# Shaping a Minibinder Against PxpB

The target is the bacterial 5-oxoprolinase subunit PxpB.

Target sequence: MNKTYDVSPMGDSCILFRLGEGIDECTHRLVMAAVGRIEADRFAGYVECVPAFASVAVYYEPAAVWRSRTPEEFACRSVYEIVLGRLTKLLDGLLQDAERFSDSPGRIVTIPVCYGGSFGPDLEHVANHCGLSPQQIIDLHSGGLYLVHMIGFAPGFPYLGGMPRQLAVPRRETPRAVIPAGSVGIAGAQTGVYPLATPGGWQLIGRTPVELFRPDADMPSLLQAGDRVRFQPITADEFDNWKAGEEGTA

Starting binder sequence: GAKTHILRQILLIHAFDAKHNPDFNEEALVKMLRRFMALNGIPEEEHERIVETHREDFRQLMELAQ

All structures here are computer models, and every effect on binding is predicted from them rather than measured.

## Along the binder's first helix

Step 1 changes binder Leu12, which rests against target Val50, Ala52 and Ala57, to Phe. Predicted binding shows essentially no change, so Leu stays. The ring keeps target Ala57 and exchanges the other partners for Met10, Leu16 and Tyr59, apparently an even trade of hydrophobic packing.

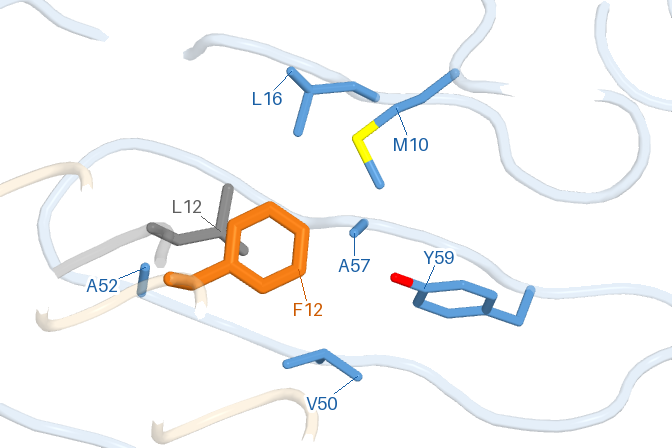
Leu12 (gray) to Phe (orange), with target Met10, Leu16, Val50, Ala52, Ala57 and Tyr59 in blue. Throughout, dashed lines are the polar contacts of just the one model drawn; the text follows the consensus of the predictions, so the two can differ.

Step 2 changes Asp17, which has no steady target partner, to Glu. Grafting this edit onto the working design is predicted to improve its grip, and it is kept. Glu17 brushes target Phe53 and Tyr159, while binder Arg35 leaves target Pro199. The extra methylene probably brings the carboxylate within reach of the tyrosine.

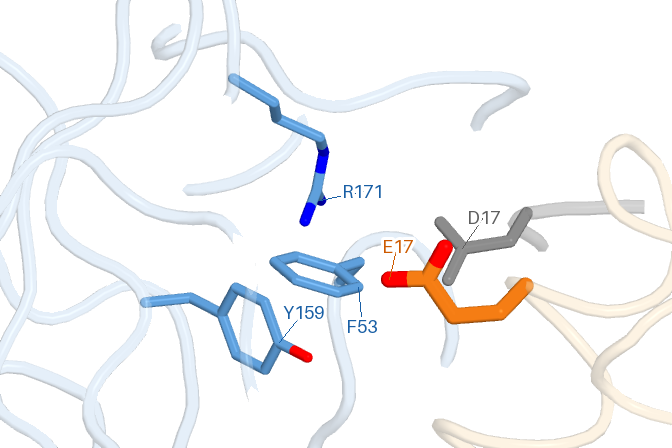
Asp17 to Glu, with target Phe53, Tyr159 and Arg171.

Step 3 changes His14, also without a steady partner, to Met. The prediction classes this mutant as affinity-reducing, so His stays. Met14 finds no partner either, although binder Ile6 gains contact with target Phe153. The contacts do not explain the loss.

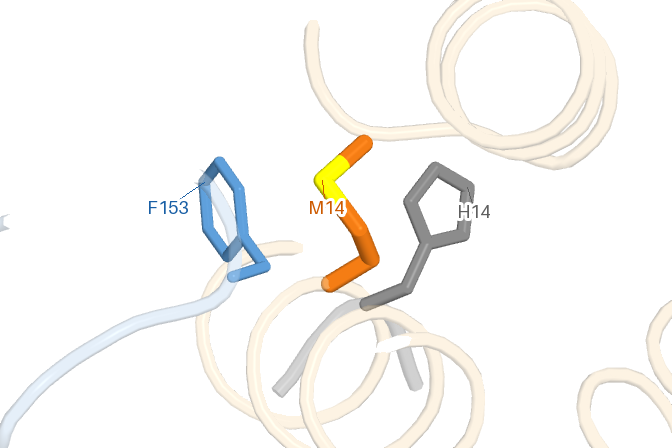
His14 to Met, with target Phe153.

Step 4 changes the same unengaged His14 to Tyr. Swapped into the working design, Tyr impairs modelled binding and is dropped. It makes no steady contact, but binder Gln9 trades its hydrogen bond to the target's Pro51 backbone for packing against Met150, and binder Lys19 approaches the similarly charged target Arg18. Since both replacements fare worse, His14 may matter indirectly, perhaps through the binder's own structure.

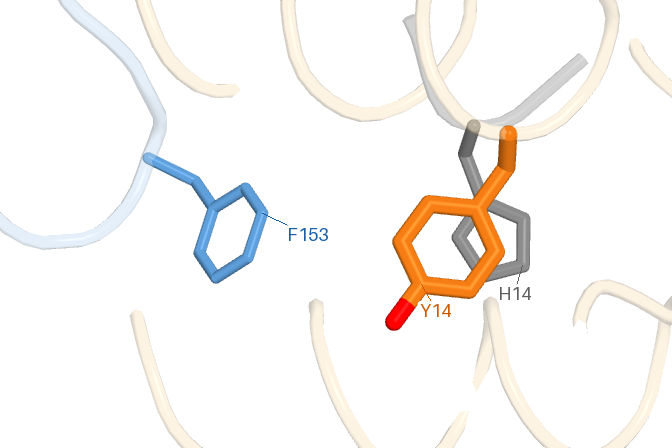
His14 to Tyr, with target Phe153.

Step 5 changes Ile13, which touches target Met150 and Gly152, to Ala. Predicted binding increases, and Ala13 is carried forward. It retains both partners and adds target Phe153 and Tyr159. Binder Ala2, Ile6 and Gln9 gain packing, although the Gln9 hydrogen bond and some Leu12 and Phe16 contacts disappear. A smaller side chain touching more of the target suggests that the helix can now settle closer.

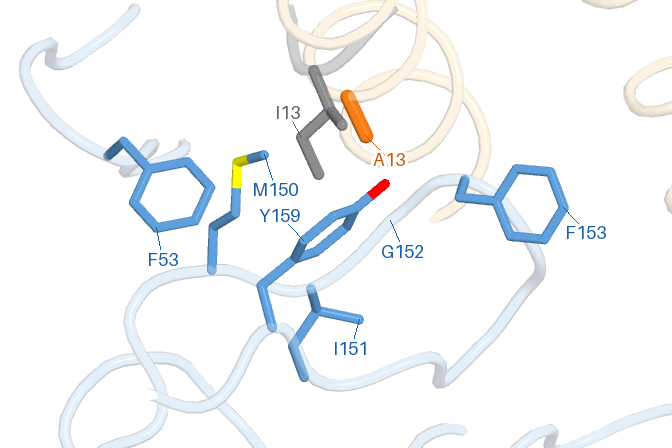
Ile13 to Ala, with target Met150, Gly152, Phe153 and Tyr159.

Step 6 changes His5 to Asp. The histidine hydrogen-bonds to target Glu48 and lies against it and Val50. Adding this edit is predicted to loosen the grip severely, so His stays. The variant cannot be placed reliably on the target, leaving its contacts unknown. A likely cause is that a hydrogen-bond donor becomes a carboxylate, which target Glu48 would repel.

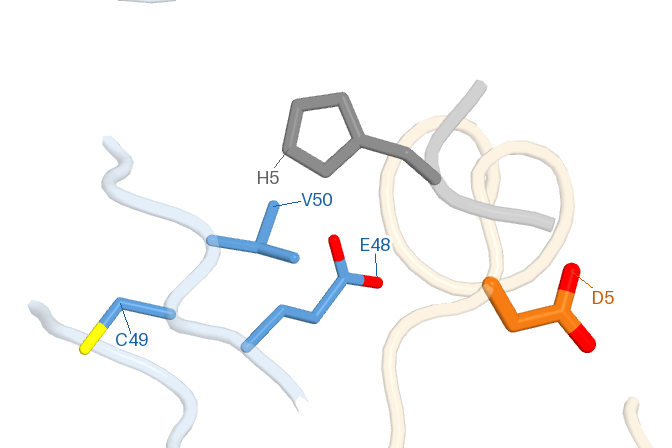
His5 to Asp, overlaid on the earlier design's pose, with target Glu48, Cys49 and Val50.

## Contact faces of the third and first helices

Step 7 changes Leu61, which meets target Met10 from helix 3, to Gln. The mutant is computed to be affinity-neutral, and Leu stays. Gln61 still touches that methionine, while gains and losses elsewhere appear to cancel. Glutamine's methylene groups may supply all the packing needed here.

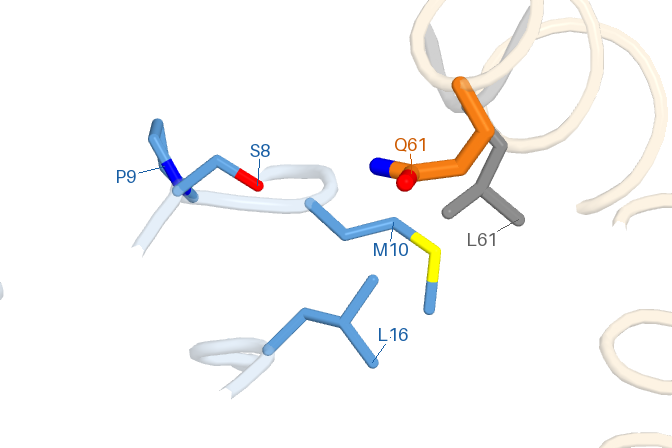
Leu61 to Gln, with target Ser8, Pro9, Met10 and Leu16.

Step 8 changes Phe16 in helix 1 to Glu. The ring contacts target Ile23, Phe53 and Met150. In the working design, the swap boosts predicted binding and is kept. Glu16 loses target Ile23 but holds the other two, and binder Arg35 gains target Leu196. The site may be partly exposed, suiting a side chain that packs with its stem and leaves its charge in water, but contacts alone do not explain the gain.

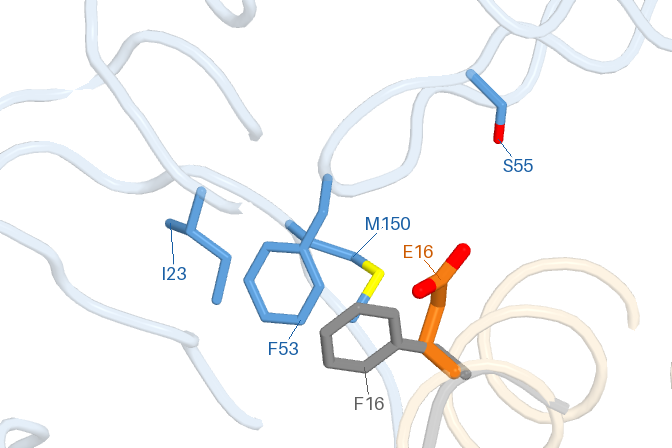
Phe16 to Glu, with target Ile23, Phe53, Ser55 and Met150.

Step 9 changes Ile10, which sits against target Pro155 from helix 1, to Val. Predicted binding decreases sharply, and Ile stays. The model gives no trustworthy arrangement of the complex. Losing a methyl group may weaken packing against the proline in this version of the binder, though the effect is surprisingly large.

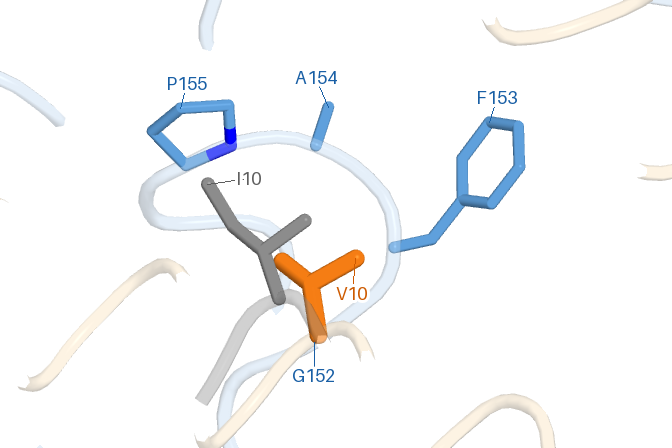
Ile10 to Val, with target Gly152, Phe153, Ala154 and Pro155.

## Around the second helix and its preceding loop

Step 10 changes Met32 in helix 2, which touches target Ala154, to Phe. Grafted onto the working design, the edit loosens the modelled grip and is dropped. Phe32 adds target Pro155, but binder Arg35 loses target Leu196 and a hydrogen bond to the Ala197 backbone, and binder His14 loses a contact with target Phe153. The rigid ring may displace neighbours that flexible methionine accommodates.

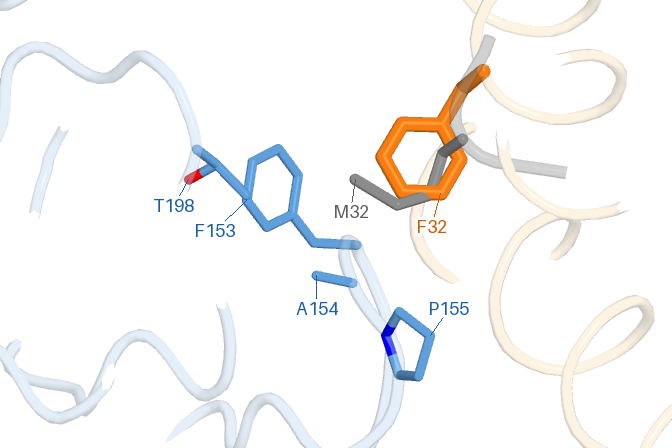
Met32 to Phe, with target Phe153, Ala154, Pro155 and Thr198.

Step 11 changes Asp23, a loop residue with no lasting target contact, to Glu. The prediction is affinity-neutral, so Asp stays. Glu23 likewise stays clear, while binder Leu64 gains a backbone hydrogen bond to target Arg18 and binder Arg35 loses target Leu196. Lengthening an unengaged side chain with the same charge probably matters little.

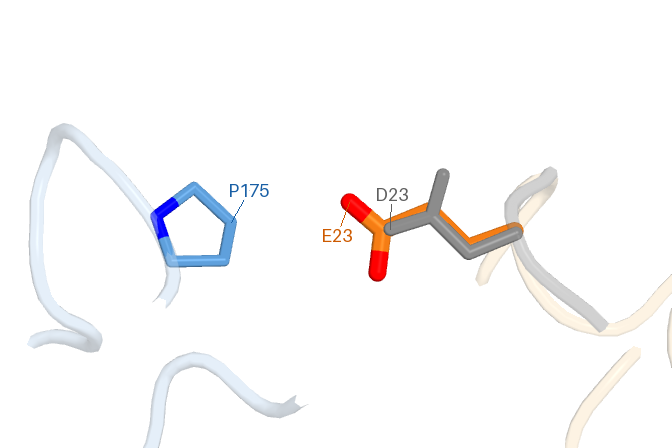
Asp23 to Glu, with target Pro175.

Step 12 combines Ile10 to Val, Phe36 to Thr and Asn40 to Leu. Beforehand, Ile10 touches target Pro155, Asn40 touches target Phe213, and Phe36 touches both. Swapped in together, the edits boost predicted binding, and all three are kept. Val10 and Thr36 contact target Pro155, Leu40 meets target Phe213 and Pro215, and binder Leu39 gains target Leu196 and Phe213.

Removing the bulky ring may let helix 2 lay its leucines on this hydrophobic patch, but no single edit can take the credit. Val10 fares very poorly alone in step 9, so its effect appears to depend on its neighbours.

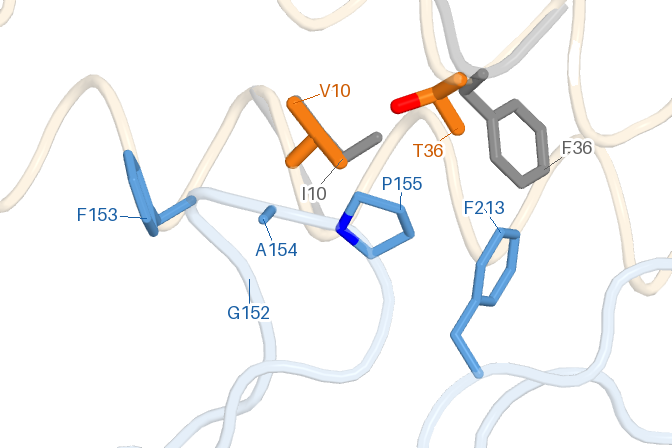
Ile10 to Val and Phe36 to Thr, with target Phe153, Ala154, Pro155 and Phe213.

Step 13 changes Leu39, now against target Leu196 and Phe213, to Lys. The expected change in binding is negligible, and Leu stays. Lys39 keeps both partners, probably because its long hydrocarbon stem substitutes for leucine while its amino group reaches solvent.

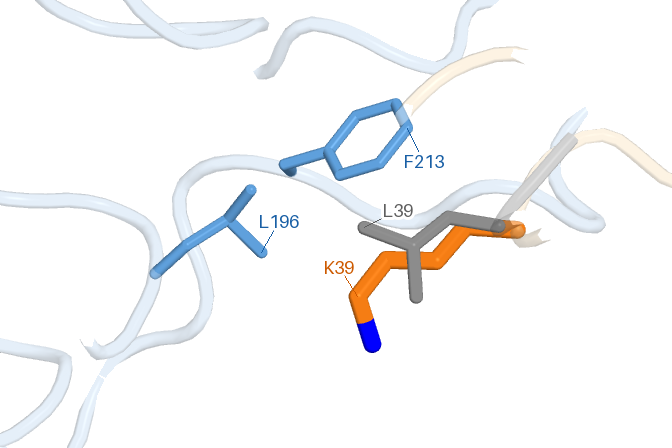
Leu39 to Lys, with target Leu196 and Phe213.

## Across the target's loops and strands

Step 14 changes Ile6 in helix 1, which contacts target Pro155, Phe213 and Pro220, to Val. Introducing it leaves the predicted grip about the same, so Ile stays. Val6 reaches the same loop residues, suggesting that either branched side chain fills the space adequately.

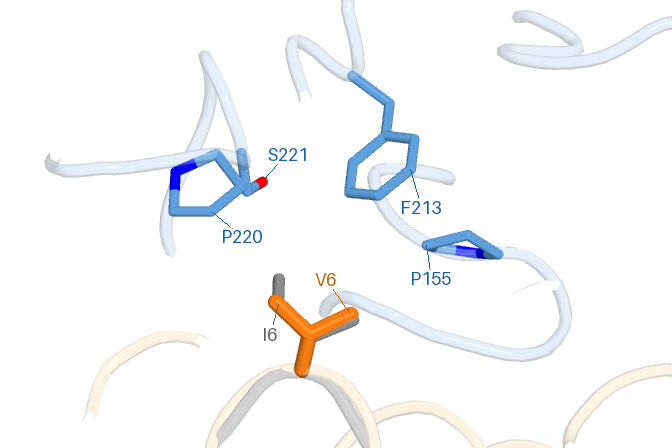
Ile6 to Val, with target Pro155, Phe213, Pro220 and Ser221.

Step 15 combines Arg8 to Met, Met32 to Ile and Gln60 to Tyr. Arg8 forms a salt bridge with target Glu48 and touches Val50 and Tyr59. Binder Met32 contacts target Phe153 and Ala154, and binder Gln60 hydrogen-bonds to the target backbone at Pro9 and Gly11 while touching Met10. The triple mutant is predicted to be affinity-reducing and is dropped.

Met8 retains only target Val50, and Ile32 only target Ala154. Tyr60 hydrogen-bonds to target Ser8 and Pro9 but loses Gly11 and Met10, while binder Leu64 leaves target Ser8. The missing salt bridge is a plausible cost, though the three effects cannot be separated.

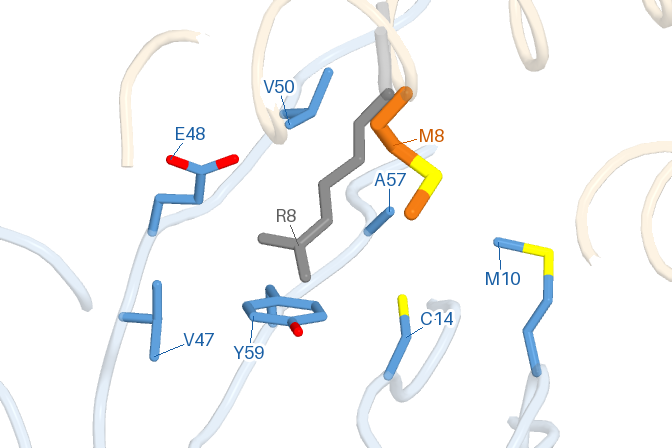
Arg8 to Met, with target Glu48, Val50 and Tyr59.

## The whole interface

The best design is the one from step 12, predicted to bind far better than the start. It carries Val10, Ala13, Glu16, Glu17, Thr36 and Leu40.

Final binder sequence: GAKTHILRQVLLAHAEEAKHNPDFNEEALVKMLRRTMALLGIPEEEHERIVETHREDFRQLMELAQ

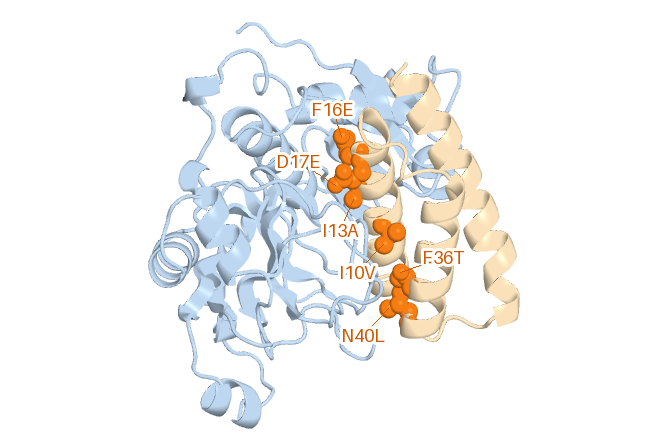
The final complex, with the target pale blue, the binder pale orange and side chains that differ from the start as orange spheres.

In helix 1, the predictions favor keeping His5 and Arg8 as polar partners for target Glu48, a small Ala13 against target Met150 and Gly152, and glutamates at 16 and 17, the latter hydrogen-bonding to target Tyr159. Binder positions 6 and 12 each accept either hydrophobic side chain tried.

In helix 2, they favor flexible Met32 and, as a set with Val10, a compact Thr36 and hydrophobic Leu40 facing target Pro155, Phe213 and Pro215. Helix 3 covers target Met10, with binder Gln60 bonding to the neighbouring backbone. Binder positions 39 and 61 tolerate polar side chains with hydrocarbon stems.

The predictions disfavor Asp at binder position 5, Met or Tyr at 14, Phe at 32, the combination of Met8, Ile32 and Tyr60, and Val10 without its accompanying helix 2 edits.